Student: The target is Riddle 2, from Anura. Its sequence is: MEFWNKYSWTNLLVLALIFVTVDRIQSDDSMCPQDMVYGCKRICYSNCDNLNSTSEGCIEICKLGCDCKEGFVFQSKNSNTCVRPSSCKVSCPENMTFKPCNRFYRKTCSNRNTIMVPSEVCMPRCVCNDGYILSDARRCIKVNQCP

The starting binder is: NVFKEVWKKLSPAQQKAVLALIREMEKAVEEYANDPDMEAEFLHAKLNRLFRKLFRVLAANGNPKKALKVVQQIRRKVMKKVAKAAREKARRQQ

This is the structural model for those sequences.
Amino acid sequence: MEFWNKYSWTNLLVLALIFVTVDRIQSDDSMCPQDMVYGCKRICYSNCDNLNSTSEGCIEICKLGCDCKEGFVFQSKNSNTCVRPSSCKVSCPENMTFKPCNRFYRKTCSNRNTIMVPSEVCMPRCVCNDGYILSDARRCIKVNQCP
Amino acid sequence: NVFKEVWKKLSPAQQKAVLALIREMEKAVEEYANDPDMEAEFLHAKLNRLFRKLFRVLAANGNPKKALKVVQQIRRKVMKKVAKAAREKARRQQ
């Protein structure tokens, strides 16, 4: 049995050029402005107007669209301008401070003694000030007020 | 089967990336299930990042509508696991 080079029309150099060209063409054209990415849009903590929520029940959905890149949010509910959360003017409830990149889970009365490791992911949100924890009524109370 | 159609057009490196992303999603859900303090919003933020990375890999070779269908199929399976993990986590904390 002889070895044949019958596939010489499909050599490694041609295949490499095809793969490189296809990848470059696919990544850029039909999607989004340069400061956005196409894919599943956030609806939770997605703009300057929704960063002060204490809601625990927001559920992301996978609806296609252009969303701001990681670390950015829309300037307002109806804006297509991406900004850093640190530039948002966020009014937090009493005894809370706005954290543009919060990595810690909420402290509650039930978990007040847990040593928490920071999450790899951060989210902009209002968090209770030092010495306060979140009550069942979503208010920041002094830790000594836990039942 | 739209998943098989998209899958076969991926390079071996892209296929490996897809499997790694799915494994990261499963690990994130398991972490959520086993950590009584981990909030659903942090899991959802991590999963949303992974779904966007997955979409970029799946759409690299041409058909964004088919890539979306695959992402949505995978999301439905992952979100079923999230719901199961949430129920188990609530049961343990009761």

All structures and binding outcomes here are computed predictions, with no experiment behind them.

In the first trial, is the binder mutation D37L expected to increase affinity?

Tutor: No; little change is expected. The binder's loop residue Asp37 hydrogen-bonds to target Asn111 and rests against Met116. Leucine gives up that bond but adds contact with target Tyr105 and Thr114, perhaps an even trade. The starting design remains the parent, the best so far, on which each trial builds.

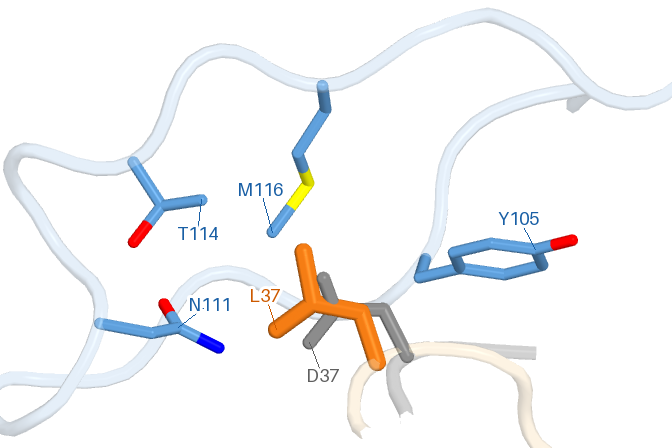
D37L, with the old side chain gray, the new one orange, and target Tyr105, Asn111, Thr114 and Met116 blue. These views use one predicted model apiece and draw its polar contacts as dashes; a bond that most other predictions lack is treated as absent in the text.

Student: Say whether A13K hurts or helps binding.

Tutor: Neither, by prediction. Position 13, in the binder's second helix, has no lasting contact with the target as alanine or lysine. The binder shifts, but the parent stays.

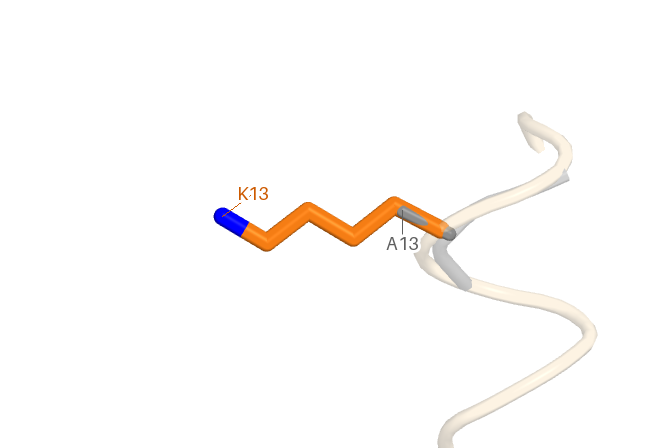
A13K, with the old binder overlaid on the new pose and no target residue close enough to draw.

Student: True or false: D35E, A60V and R75Q together would boost affinity.

Tutor: False; predicted affinity stays level, so none is kept. Binder position 35 only grazes target Tyr105 either way, and position 60 makes no stable contact. In the fourth helix, Gln75 keeps the arginine's hydrogen bond to the backbone of target Glu60 but loses contact with Ile61 and Cys62. New contacts in the shifted pose may compensate.

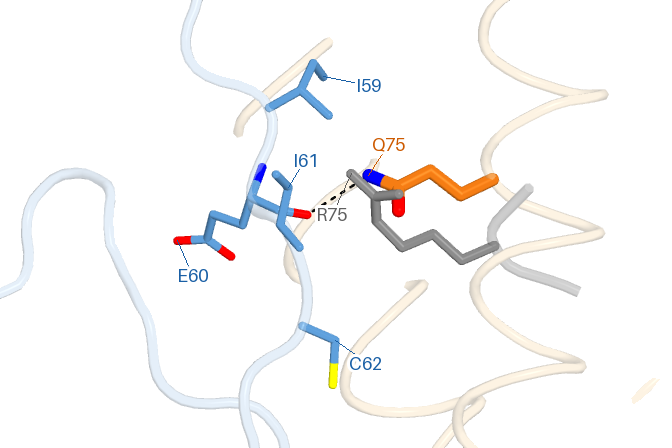
R75Q beside target Ile59, Glu60, Ile61 and Cys62.

Student: Indicate whether N48F raises, lowers or preserves binding.

Tutor: It raises predicted binding, and this becomes the parent. Asn48, in the binder's third helix, hardly reaches target Cys40 and Arg42. Phenylalanine lies against both and against Glu60, probably because a broad ring can cover the cysteine and the nonpolar stems of the charged side chains. Binder Gln72 also gains a hydrogen bond to the backbone of target Ile61.

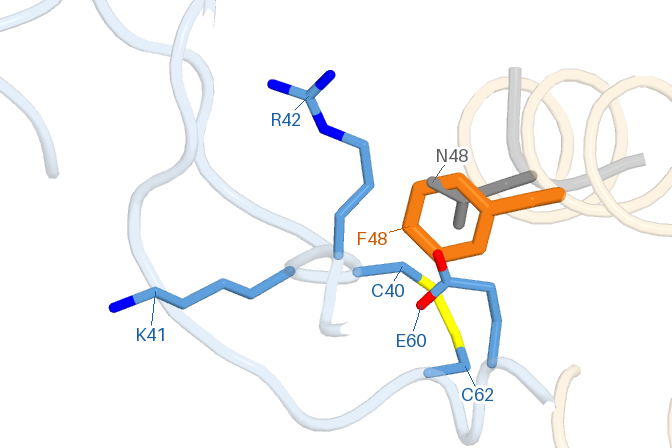
N48F among target Cys40, Lys41, Arg42, Glu60 and Cys62.

Student: Are D35A, D37R and V71N expected to increase affinity?

Tutor: No; a large decrease is expected, and they are dropped. Binder Arg37 meets target Tyr105 but abandons Asn111 and Met116. Ala35 loses a faint contact, while position 71 still only skims target Cys40 and Cys62. The binder moves, and its Gln72 loses the bond to target Ile61. Arginine may suit this loop poorly, but any of the mutations could contribute.

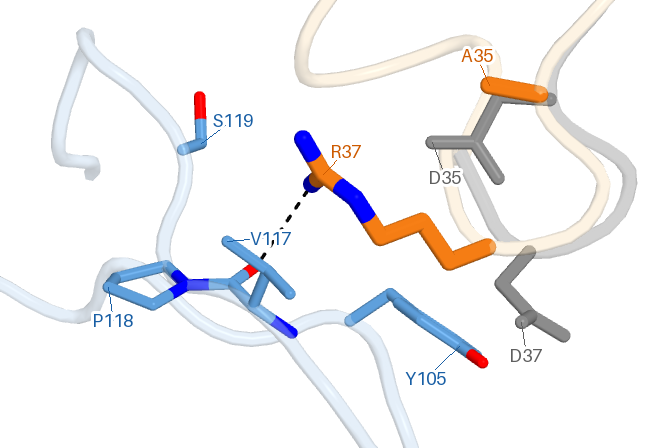
D37R and D35A near target Tyr105, Val117, Pro118 and Ser119, with the old binder overlaid on the new pose.

Student: Does K84E hurt or help?

Tutor: Neither, in the model. This fourth-helix position forms no lasting contact with the target with either charge, which likely explains the indifference. The parent is unchanged.

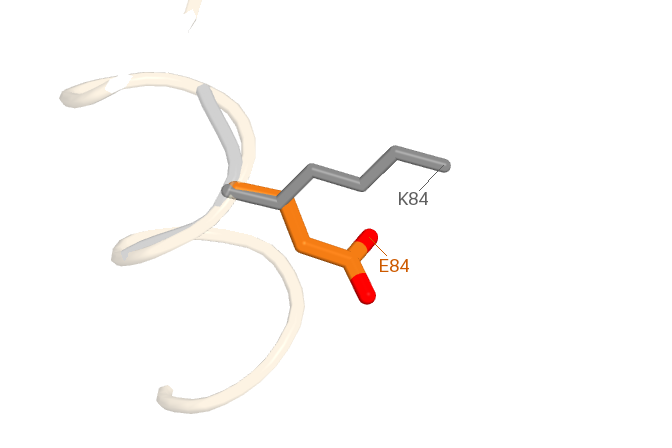
K84E, with the old binder overlaid on the new pose and no target residue in range.

Student: True or false: F55N would boost affinity.

Tutor: False; predicted affinity goes down, so the phenylalanine stays. From the binder's third helix, Phe55 covers target Tyr38, Gly39 and Leu64. The small, polar asparagine only brushes Tyr38 and Gly39, and the pose shifts. Glycine has no side chain, so this patch probably needs a large nonpolar partner to reach it.

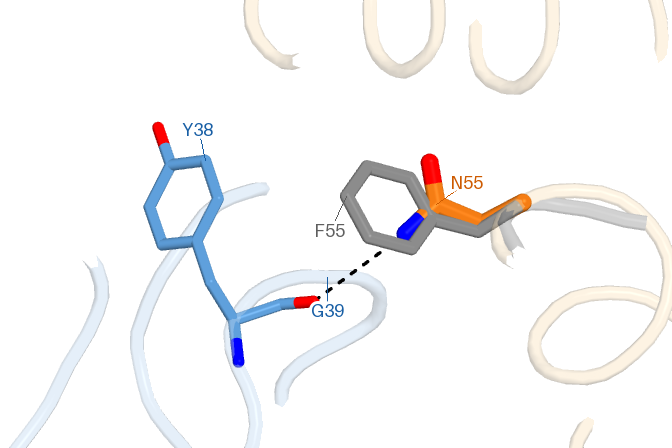
F55N beside target Tyr38 and Gly39, with the old binder overlaid on the new pose.

Student: Do M38I, R49K and P64I raise, lower or preserve binding?

Tutor: They preserve it, as modelled, and are not adopted. Binder Ile38 touches target Tyr105 as methionine did. Lys49 retains the arginine's salt bridge to target Glu70 but loses Val121. Binder Ile64 meets target Tyr38 more fully than proline did, while binder Phe55 loses that tyrosine. The gains and losses may cancel.

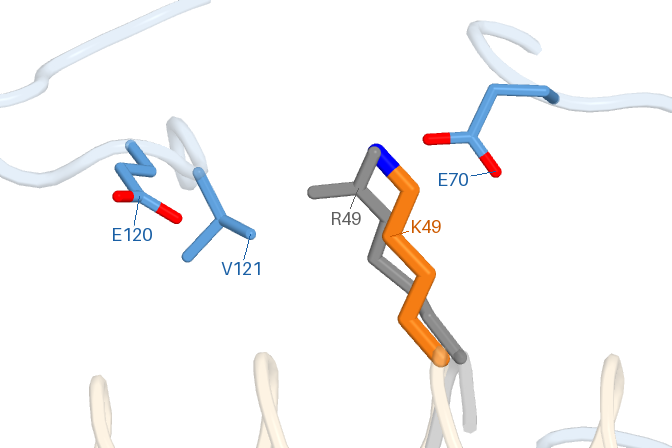
R49K near target Glu70, Glu120 and Val121.

Student: Are E39N, E41W and R49N expected to increase affinity?

Tutor: No; a large decrease is expected, and the binder cannot be placed reliably, so they are discarded. In the parent, binder Glu39 forms salt bridges with target Arg106 and Arg125, binder Glu41 with Arg125, and binder Arg49 with Glu70. Removing all these charges plausibly undoes the pairing, though the new contacts are unknown and no single mutation can be blamed.

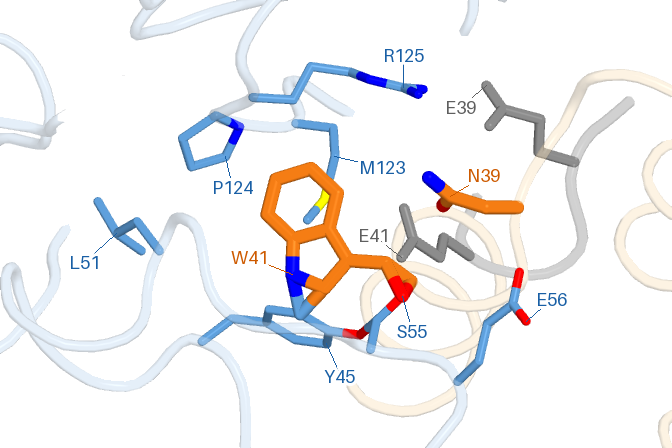
E41W and E39N, shown with target Tyr45, Glu56, Met123 and Arg125.

Student: Say whether E41L alone hurts or helps.

Tutor: Neither, by prediction, and the parent stands. In the binder's third helix, Leu41 gives up the glutamate's hydrogen bond to target Tyr45 and its salt bridge to Arg125, yet still lies against Tyr45 and Met123. Covering that surface seems to be enough here.

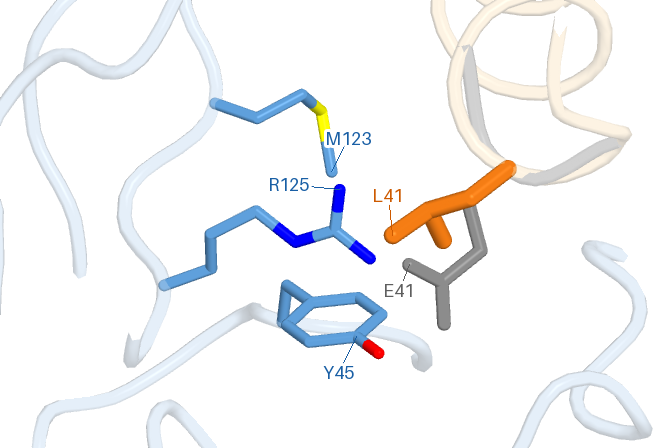
E41L beside target Tyr45, Met123 and Arg125, with the old binder overlaid on the new pose.

Student: True or false: H44Y would boost affinity.

Tutor: False; computed affinity stays level. His44, on the same helix, grazes target Cys58, whereas tyrosine rests on Ile59. Meanwhile binder Arg49 loses target Val121. An added aromatic contact evidently need not bring a gain, and the histidine stays.

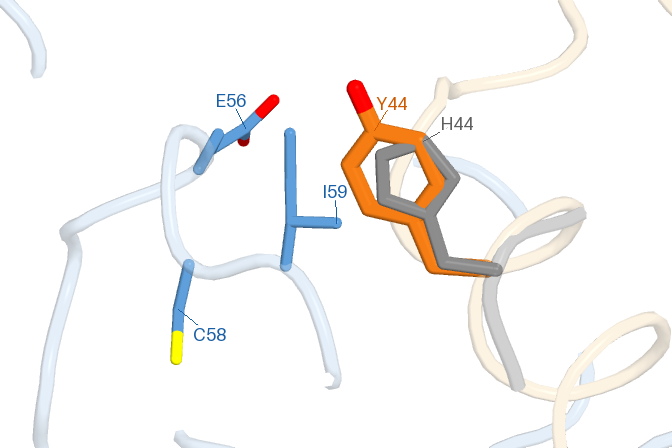
H44Y near target Glu56, Cys58 and Ile59.

Student: Indicate whether M38P, F42Y and F48M raise, lower or preserve binding.

Tutor: They lower predicted binding sharply and are dropped. In the binder's third helix, Tyr42 keeps the phenylalanine's contacts and adds hydrogen bonds to target Asn102 and the Phe104 backbone. But binder Pro38 leaves target Tyr105, and Met48 only skims target Cys40 and Glu60. Binder Asp37 also loses contacts as the pose shifts. A proline-constrained loop and the missing ring at 48 may outweigh the new bonds.

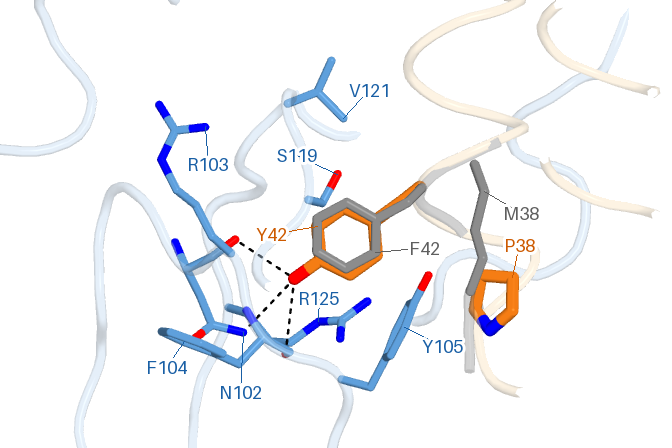
F42Y and M38P near target Asn102, Arg103, Phe104 and Tyr105, with the old binder overlaid on the new pose.

Student: Are F48Q, F55M and Q72M expected to increase affinity?

Tutor: No; a large decrease is expected, so the parent stays. Binder Gln48 hydrogen-bonds to target Asp67 but leaves the surface the ring covered. Met55 holds no stable contact, and Met72 cannot make glutamine's hydrogen bonds to the backbone of target Ile61 and Cys62. Losing both rings fits the earlier results at 48 and 55, though the effects cannot be separated.

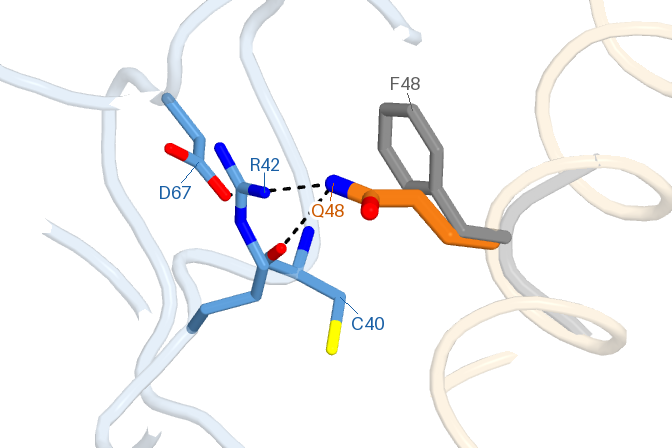
F48Q near target Cys40, Arg42 and Asp67, with the old binder overlaid on the new pose.

Student: Do M38E, F42Y and L68I hurt or help?

Tutor: They help, by prediction, and all enter the new parent. The hydroxyl of binder Tyr42 allows hydrogen bonds to the side chain and backbone of target Asn102, while the ring stays against Arg103, Tyr105, Ser119 and Met123 and reaches Arg125. Binder Glu38 keeps target Tyr105, and Ile68 keeps target Cys62 and Leu64. Binder Phe48 and Phe51 also gain target Cys62. The tyrosine is a tempting explanation, but it is not isolated, and it also appeared in a losing combination.

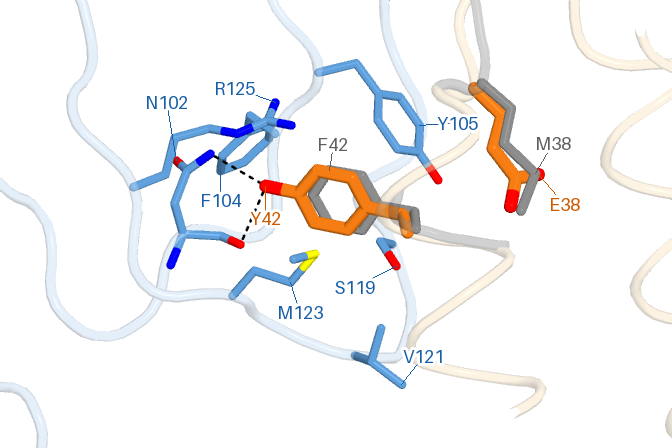
F42Y and M38E near target Asn102, Phe104, Tyr105, Met123 and Arg125.

Student: True or false: E38M, Y42R and R75Y would boost affinity.

Tutor: False; predicted affinity goes down, and none is kept. Binder Arg42 hydrogen-bonds to the backbone of target Asn102, Phe104 and Val121, but brings positive charge close to target Arg125, which may offset those bonds. Tyr75 switches its backbone bond from target Glu60 to Cys58, while binder Met38 still touches target Tyr105. The share of each mutation is uncertain.

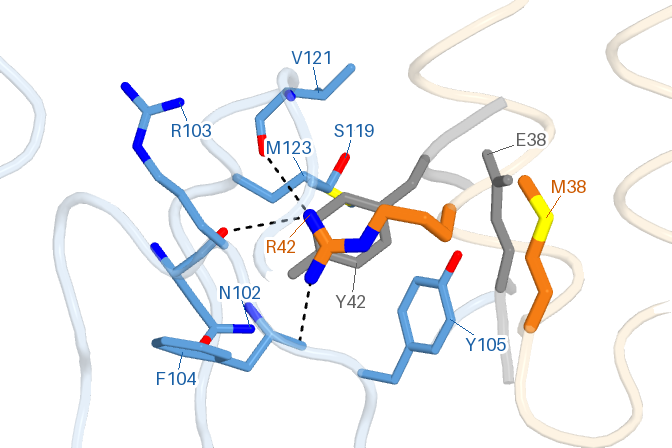
Y42R and E38M near target Asn102, Phe104, Tyr105 and Val121.

Student: Do D37R, E39Y and I68L raise, lower or preserve binding?

Tutor: They lower it greatly in the model and are set aside. Binder Tyr39 merely brushes target Tyr105, losing the glutamate's salt bridge to Arg125 and hydrogen bond to the Arg106 backbone. Binder Arg37 trades target Asn111 and Met116 for Tyr105 and Thr114, and Leu68 loses target Cys62. A more positive loop probably suits this arginine-rich surface poorly, though the mutations are not separated.

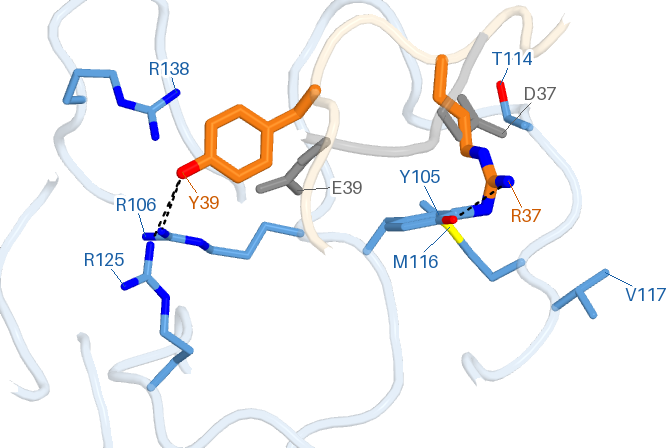
D37R and E39Y near target Tyr105, Arg106, Thr114, Met116 and Arg125.

Student: Is K65E expected to increase affinity?

Tutor: No; little change is expected. Lysine or glutamate at this spot in the binder's fourth helix only grazes target Leu64, so its charge seems unimportant. The parent stays.

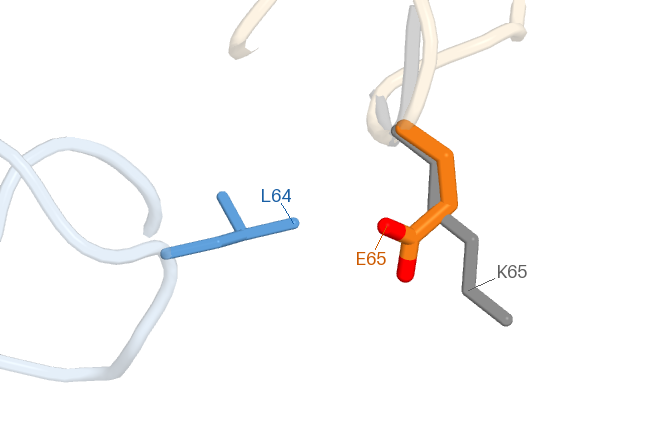
K65E beside target Leu64.

Student: Say whether D37N hurts or helps.

Tutor: Neither, by prediction, so it is not adopted. Binder Asn37 keeps contact with target Met116 but loses the hydrogen bond to Asn111. As with leucine, that bond and the negative charge appear dispensable.

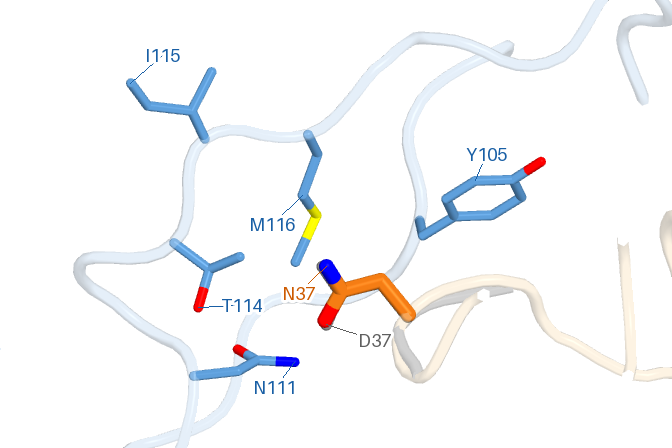
D37N near target Tyr105, Asn111, Thr114 and Met116.

Student: Which design is best overall?

Tutor: The one carrying N48F, M38E, F42Y and L68I. It is predicted to bind far better than the starting design, with a confidently modelled interface. Its sequence is: NVFKEVWKKLSPAQQKAVLALIREMEKAVEEYANDPDEEAEYLHAKLFRLFRKLFRVLAANGNPKKAIKVVQQIRRKVMKKVAKAAREKARRQQ

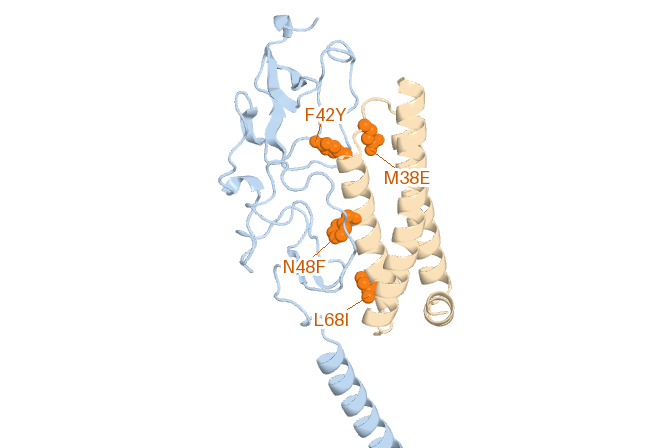
The final complex, with the target pale blue, the binder pale orange and the side chains that differ from the start as orange spheres.

Student: What does this target want from a binder?

Tutor: The predictions favor aromatic rings along the binder's third helix. Phe48 covers the target around Cys40, Arg42 and Glu60, and Phe55 covers Tyr38, Gly39 and Leu64; single mutations support both. Position 42 appears to suit a ring beside target Tyr105 and Met123, with tyrosine also bonding to Asn102.

On less direct evidence, they favor glutamate at binder position 39, facing target Arg106 and Arg125, and a positive residue at 49, facing Glu70. In the fourth helix, the best design has nonpolar Ile68 against target Cys62 and Leu64, with Gln72 and Arg75 bonding to the target backbone. Binder positions 13, 37, 41, 44, 65 and 84 tolerate some change without predicted gain.

The predictions argue against replacing the rings at 48 and 55 with polar or flexible side chains. They also counsel against removing Glu39, or placing arginine at 37 or 42 or proline at 38, although those changes appear only in combinations.